Target, a Bet v I/major latex protein domain-containing protein from Pentapetalae: MGSSTFTEERSSPVPAGKLFKALVLDSDNLLPKIMPQAFKSVETIEGDGGPGTIKKMNFTEGTEFKNLKNRIDALDKERMTYAHTIIEGGALQDKAESISYEVKFEATADGGCKVTNVSKYNLKSGAKIGEEQLKEAKAKSIAIFKAVEAYLLANPAAYV

Starting design, an 82-residue minibinder: MSEKKESSEEKEEFEKRAELAMKSVEEAFEIYLEQFEREFERRLRNGEVSREEFERLLERYLKGFEERFRMIEKAAEKAMKQ

This is the structural model for those sequences.
């Protein structure tokens, strides 16, 4: 059994409530709309949106992965925290049993948001996460964040 | 006079927000285009895809970028008219 844990922080001038609604609560609808070159659709496989819900994300043709399954572990709208786990597909490949994430959105004094993400790779026996794989995962995370940020900046009435 | 000053300040804030949105969408698109090109080159090298399919997929990515950029422009134009 092995694991690797990584912490990342990002800031945005977009208010935390809007970012949380866009990136967490409504991402199933938003991502295919604003990033159709990467996200095709999201399906709920099991559950009603609370803890234990399993969603299947289908990626657009020509991208690196075909799909993944994501499980909601915890969701707290008042604290703006979200925990979820990739349990199948995507970046798991042959190296990880699962990848879990704990995400927190915090309002900043200037009216924006600080987003903290802690990711934990539950590695298969003898597996290691390569530096290139981590760089690619970080880049994808940044791109999603920037696309959502751009949408919210251009549409100030969204997720009021 | 405060009505004109408020309108000018609102216009400046909107323009700044629109500029940030355009930069953010360009960054997001450039990141995904780079990853798309890297994945395609790998598949082409391995004989998994043709150059015709690459050109088709690239055209789709470029259209996606133009659509996103145009959406921001339309939002800016609408706000300027209000």

The site combined a helical stretch of the target, from Glu132 to Ala154, with the region around Ile34 to Gln37 and the loop from Thr60 to Glu64. The helical stretch presented small alanines among charged and larger nonpolar side chains. The binder's first helix ran along it and reached the loop, while the second helix met target Ile34, Gln37 and Ala154. Every structure here was predicted, and every effect on binding came from a model's assessment of the interface, with nothing measured.

Each variant carried one mutation in the binder and was compared with the reference, the best design up to that point.

## Variant 1: Tyr32Ala

Mutating tyrosine 32 to alanine gave a poorer predicted binder. The tyrosine, on the first helix, had rested against target Met35, Ala38 and Ala143, and without it the complex could not be modelled with confidence. A methyl group was probably too small to fill that nonpolar space.

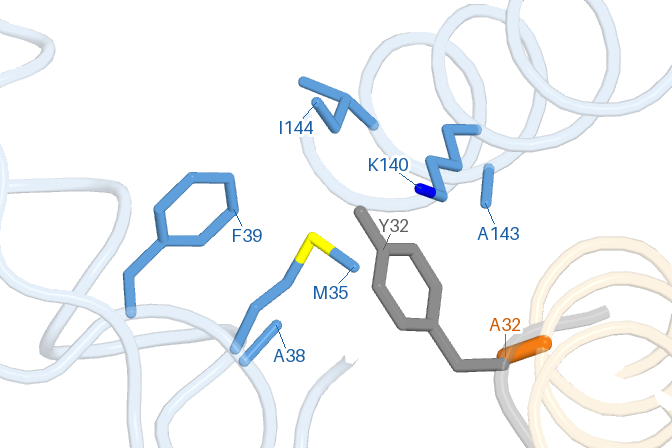
Tyrosine 32 to alanine near target Met35, Ala38 and Ala143, with the old side chain gray, the new one orange and target residues blue. In every panel, a dashed line is a polar contact in that particular model; a bond that most other predictions lack is treated as absent in the text.

## Variant 2: Ala21Gly

The calculation disfavored alanine 21 to glycine. This first-helix alanine had fitted against target Ala150 and Leu153, whereas the variant had no reliable placement. Glycine removes the methyl group and tends to loosen helices, and either effect could have contributed.

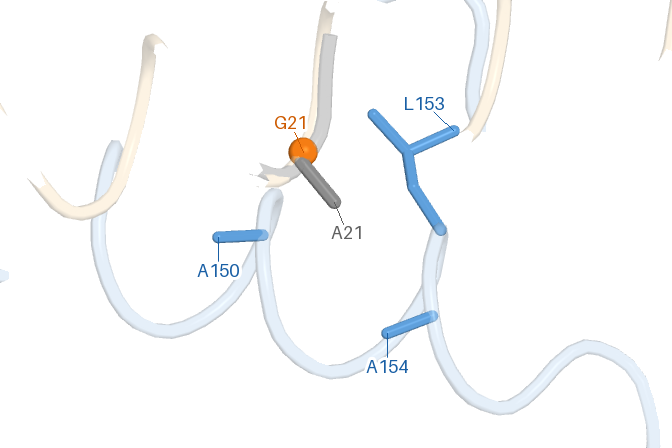
Alanine 21 to glycine beside target Ala150, Leu153 and Ala154.

## Variant 3: Arg43Asn

Predicted affinity decreased with arginine 43 to asparagine. From the far end of the first helix, the arginine had hydrogen-bonded to the backbone of target Thr63. The variant's binding mode was uncertain, perhaps because asparagine was too short to reach the loop.

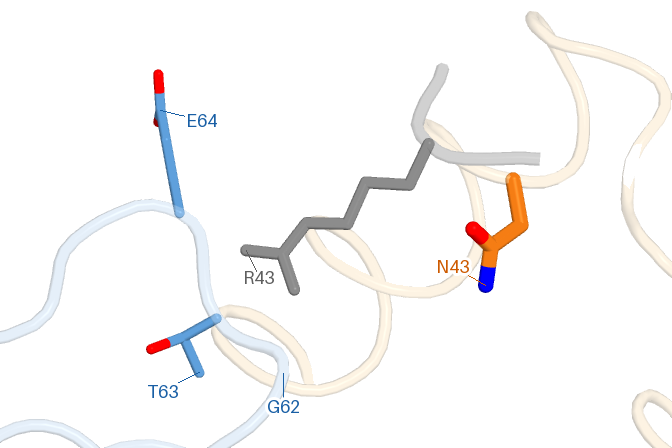
Arginine 43 to asparagine, overlaid on the reference pose, near target Gly62, Thr63 and Glu64.

## Variant 4: Arg17Ser

For arginine 17 to serine, the predicted effect was negative. The arginine had lain against target Leu153, near the other end of the first helix. Serine offers little surface to cover a leucine, which may explain why no dependable complex emerged.

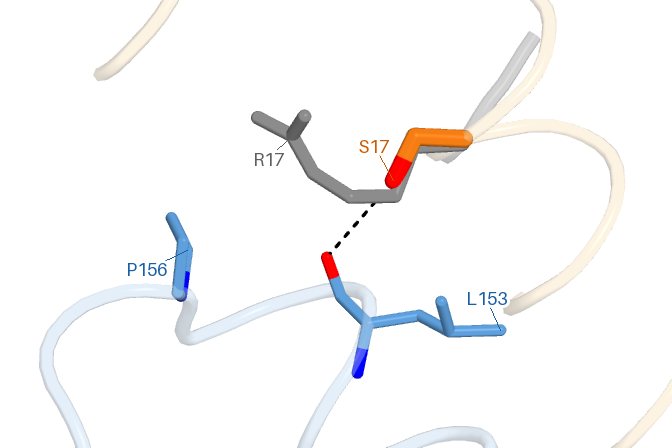
Arginine 17 to serine near target Leu153 and Pro156.

## Variant 5: Ile31Arg

Isoleucine 31 to arginine lowered predicted affinity. Midway along the first helix, the isoleucine had nestled among target Ala139, Ile142 and Ala143. The model could not settle on a position for the variant, plausibly because a long, charged side chain suited this nonpolar patch poorly.

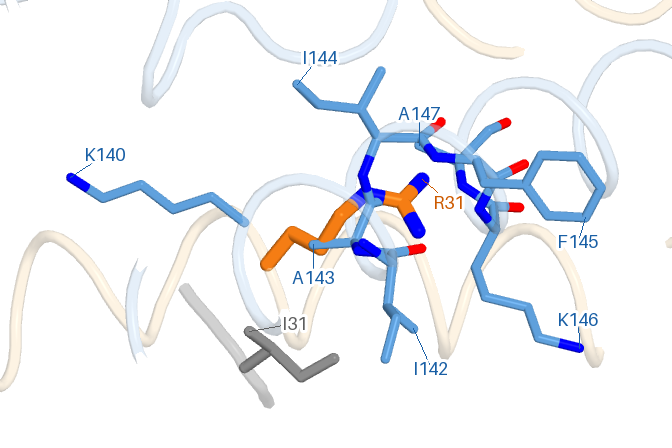
Isoleucine 31 to arginine, superimposed on the reference pose, near target Ile142, Ala143 and Lys146.

## Variant 6: Tyr61Phe

Tyrosine 61 to phenylalanine produced a far better predicted binder. Both rings leaned on target Gln37 from the second helix. In the variant, binder Glu39 also met target Thr63, and binder Leu57 met target Glu61 and Gly62. Removing the hydroxyl may have let the binder settle closer to this loop. The variant became the reference.

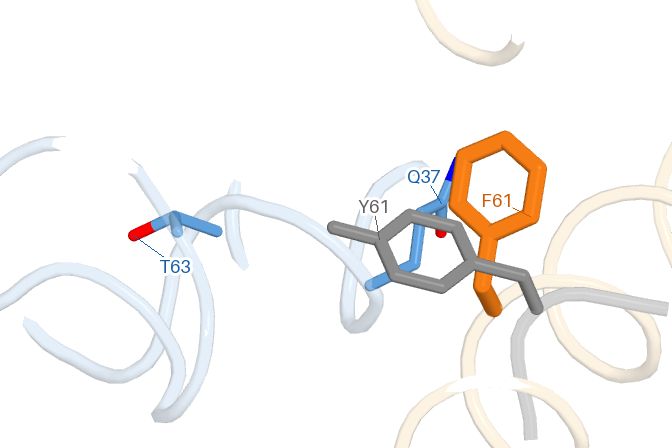
Tyrosine 61 to phenylalanine beside target Gln37 and Thr63.

## Variant 7: Phe65Ser

With phenylalanine 65 to serine, predicted affinity fell sharply. One helical turn from Phe61, this ring had also touched target Gln37. The serine variant yielded no trustworthy arrangement, suggesting that so short a side chain left the contact unsupported.

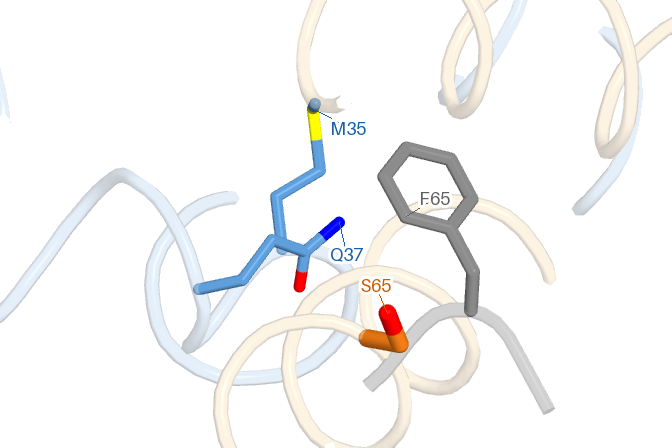
Phenylalanine 65 to serine, placed on the reference pose, near target Met35 and Gln37.

## Variant 8: Tyr32Leu

The calculation favored tyrosine 32 to leucine. The leucine kept the contact with target Ala143 but gave up Met35 and Ala38, so the contacts alone did not explain the gain. Taken with the alanine variant, this suggested that the position needed nonpolar bulk but no ring. Leu32 joined Phe61 in the new reference.

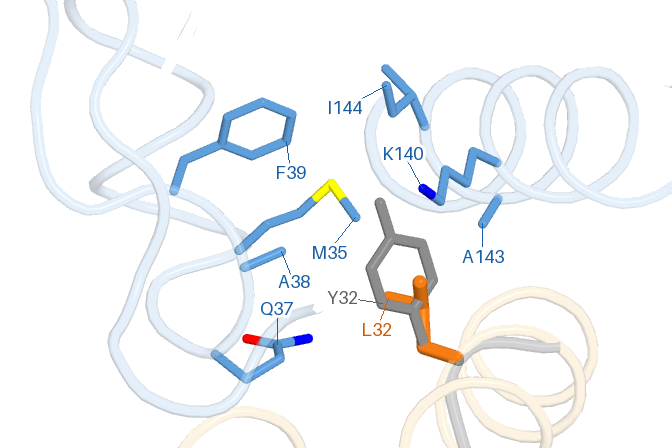
Tyrosine 32 to leucine near target Met35, Gln37, Ala38 and Ala143.

## Variant 9: Arg38Ile

Arginine 38 to isoleucine left predicted affinity about the same. In the reference, this first-helix arginine formed salt bridges with target Glu132 and Glu136, while the isoleucine only grazed Glu136. The charge pairs apparently added little, as can happen where water competes for them. Arg38 was retained.

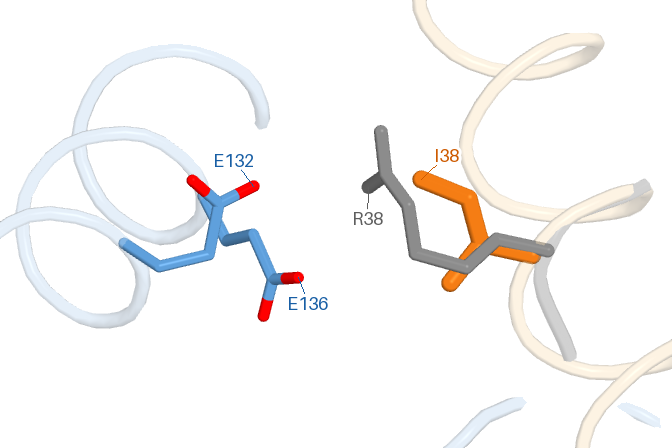
Arginine 38 to isoleucine opposite target Glu132 and Glu136.

## Variant 10: Phe65Gln

The predicted effect of phenylalanine 65 to glutamine was neutral. Glutamine preserved the contact with target Gln37. Elsewhere, binder Leu32, Arg68 and Ile72 gained contacts with target Gln37, Pro36 and Ala150, respectively, while binder Arg17 lost target Pro156. Reach may have mattered more than aromaticity, although serine had been tried before Leu32 was introduced. The reference kept Phe65.

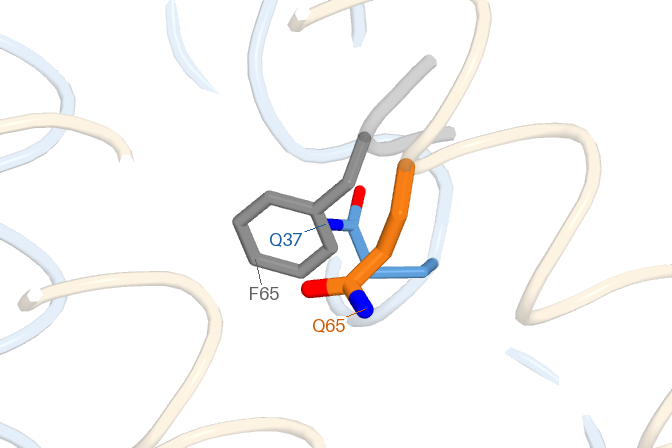
Phenylalanine 65 to glutamine beside target Gln37.

## Variant 11: Gly64Leu

Glycine 64 to leucine was strongly disfavored by the calculation. The glycine, on the second helix, had only brushed target Pro36 and Gln37, and leucine pressed against both. Binder Leu32 gained target Gln37 and binder Ile72 gained target Ala154, but binder Phe65 and Met71 lost target Gln37 and Tyr151, respectively. The added bulk probably shifted the helix out of its preferred fit.

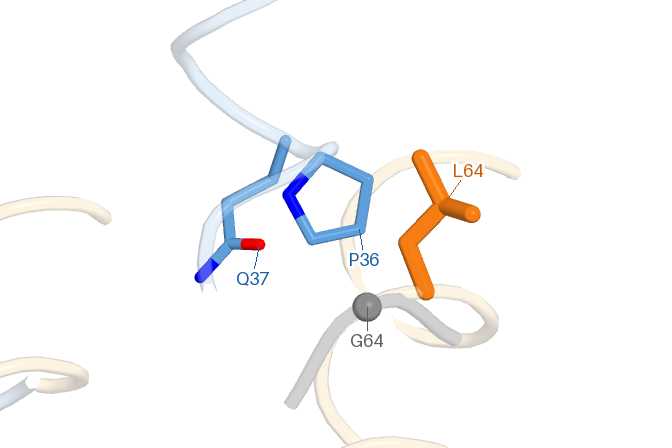
Glycine 64 to leucine against target Pro36 and Gln37.

## Variant 12: Glu27Gln

Changing glutamate 27 to glutamine made a poorer predicted binder. Both side chains lay alongside target Lys146 from the first helix, but the glutamate's salt bridge became a hydrogen bond. Since the two are similar in shape, the lost negative charge was the likely cause.

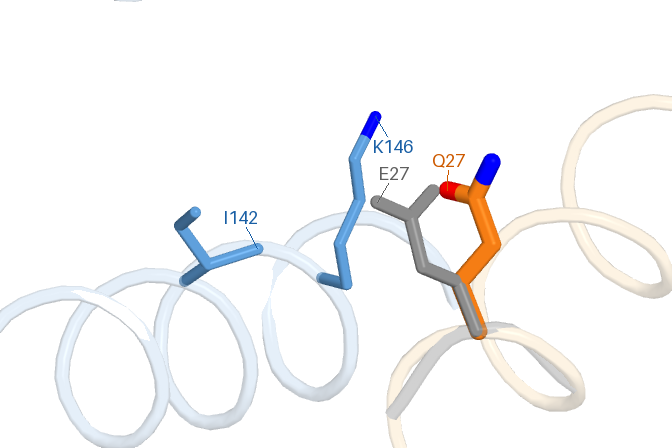
Glutamate 27 to glutamine near target Ile142 and Lys146.

## Variant 13: Arg17Lys

Arginine 17 to lysine had a negative predicted effect. In the reference, the arginine touched target Leu153 and Pro156 and hydrogen-bonded to the Leu153 backbone. Lysine kept only the nonpolar contact with Leu153. As with serine, the missing guanidinium group and its reach seemed to matter, and positive charge alone did not compensate.

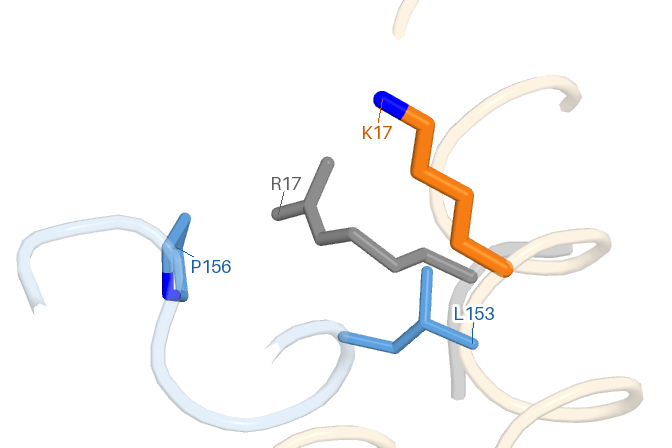
Arginine 17 to lysine beside target Leu153 and Pro156.

## Variant 14: Arg43Asn with Leu32 and Phe61

In this background, arginine 43 to asparagine caused a large decrease in predicted affinity. The arginine now lay against target Gly62 as well as bonding to the Thr63 backbone. The asparagine variant again could not be positioned reliably, supporting the idea that this loop called for a long hydrogen-bond donor.

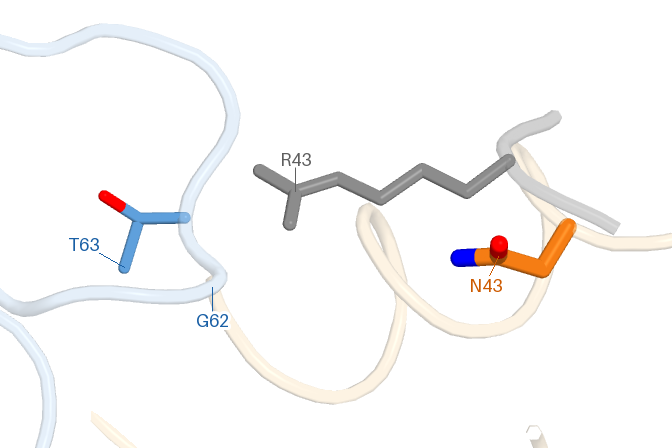
Arginine 43 to asparagine, overlaid on the reference pose, near target Gly62 and Thr63.

## Variant 15: Glu27Lys

Glutamate 27 to lysine gave a much poorer predicted binder. The salt-bridge partner of target Lys146 was replaced by a like charge, and no credible complex resulted. Glutamate, glutamine and lysine thus ranked from negative through neutral to positive, as expected if attraction to Lys146 governed this position.

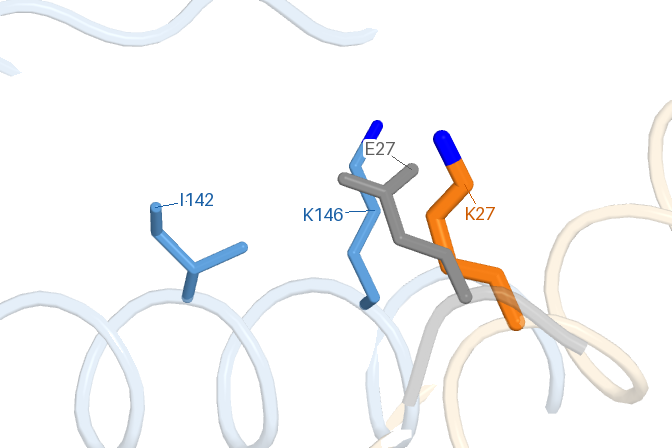
Glutamate 27 to lysine, superimposed on the reference pose, near target Ile142 and Lys146.

## Variant 16: Glu53Asp

Predicted affinity dropped with glutamate 53 to aspartate. The second-helix glutamate had sat close to the like charge of target Glu61, while aspartate made no consistent target contact. Easing that repulsion might have been expected to help, so the contacts left this result unexplained. Aspartate's weaker preference for helices was one possibility.

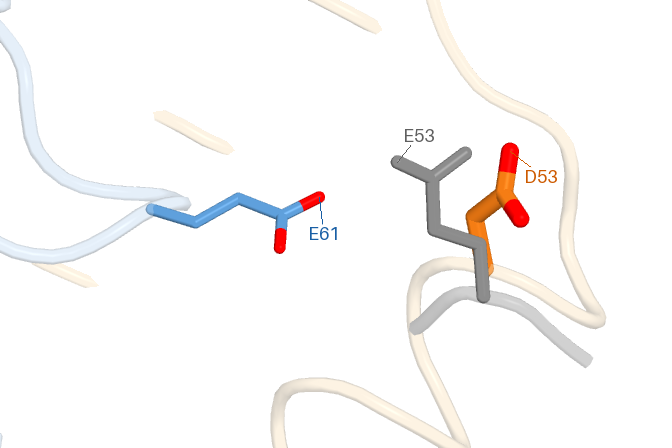
Glutamate 53 to aspartate near target Glu61.

## Variant 17: Gln35His

For glutamine 35 to histidine, the predicted effect was strongly negative. The first-helix glutamine had hydrogen-bonded to the backbone of target Glu136 and touched Lys140. Histidine kept only the Lys140 contact, and binder Glu53 was no longer close to target Glu61. The stiffer ring probably could not place a donor where the flexible amide had.

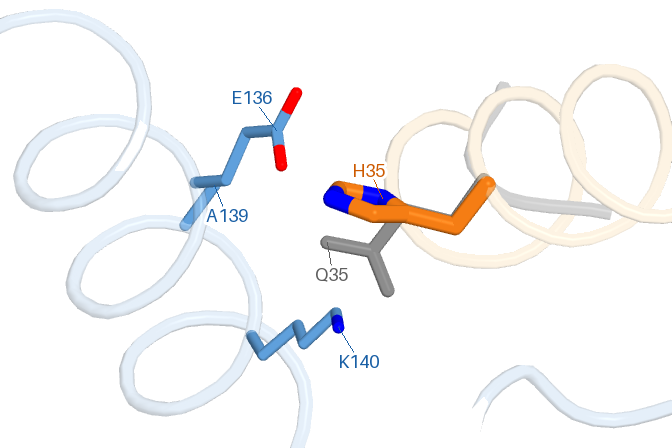
Glutamine 35 to histidine near target Glu136, Ala139 and Lys140.

## Variant 18: Val25Leu

Valine 25 to leucine increased predicted affinity. From the first helix, both residues only skimmed target Lys146 and Ala150. Binder Arg68 lost a hydrogen bond to the backbone of target Lys33, and binder Met71 lost target Tyr151, so the contacts did not account for the gain. Leucine may have stabilized the binder's own helix. The mutation was carried forward.

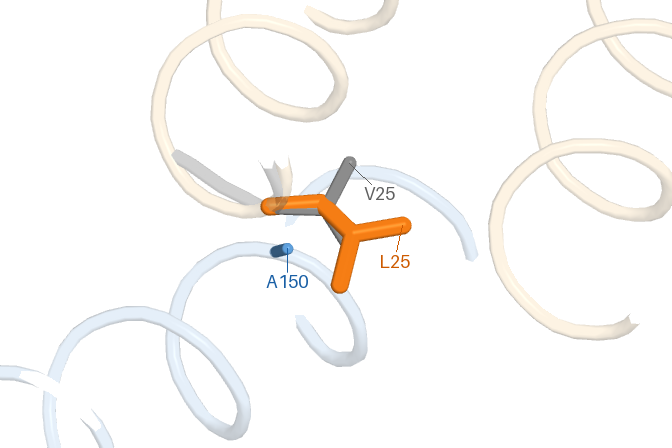
Valine 25 to leucine near target Ala150.

## The final design

The best design overall combined valine 25 to leucine, tyrosine 32 to leucine and tyrosine 61 to phenylalanine. It was a far better predicted binder than the starting design, and its interface was modelled with confidence.

Final sequence: MSEKKESSEEKEEFEKRAELAMKSLEEAFEILLEQFEREFERRLRNGEVSREEFERLLERFLKGFEERFRMIEKAAEKAMKQ

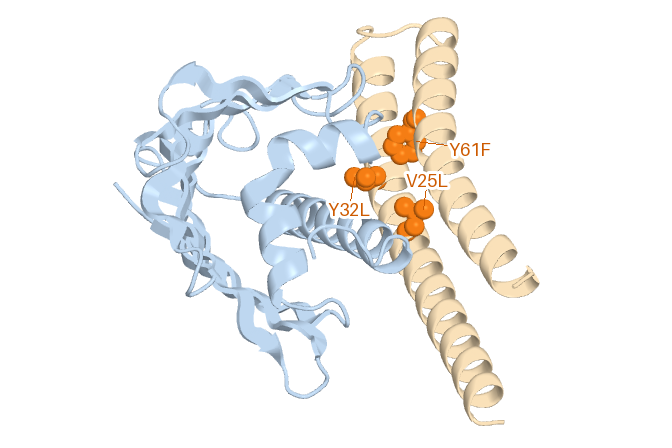
The whole final complex, with the target pale blue, the binder pale orange and the side chains that differ from the start as orange spheres.

## What the predictions favored for this target

Along the target helix, the predictions favored nonpolar binder residues of matched size: alanine at 21 against Ala150 and Leu153, isoleucine at 31 against Ala139, Ile142 and Ala143, and leucine at 32 against Ala143. Leucine was also preferred at 25, despite little direct contact. Beside target Pro36 and Gln37, the calculation favored phenylalanine at 61, glycine at 64 and a side chain with enough reach at 65, where phenylalanine and glutamine fared alike.

The preferred polar residues were binder Glu27, paired with target Lys146, and binder Arg17, Gln35 and Arg43, each modelled bonding to the target backbone in at least some designs, at Leu153, Glu136 and Thr63, respectively. Binder Arg38 appeared replaceable. The contacts of binder Ser24, Ala28, Glu39, Leu57, Arg60 and Arg68 were part of the final interface, but these residues were never mutated.

The predictions argued against shortening the side chains at 17, 43 or 53, very small residues at 32 or 65, glycine at 21 and histidine at 35. They also disfavored arginine in the nonpolar patch at 31, a neutral or positive residue at 27, and added bulk at 64.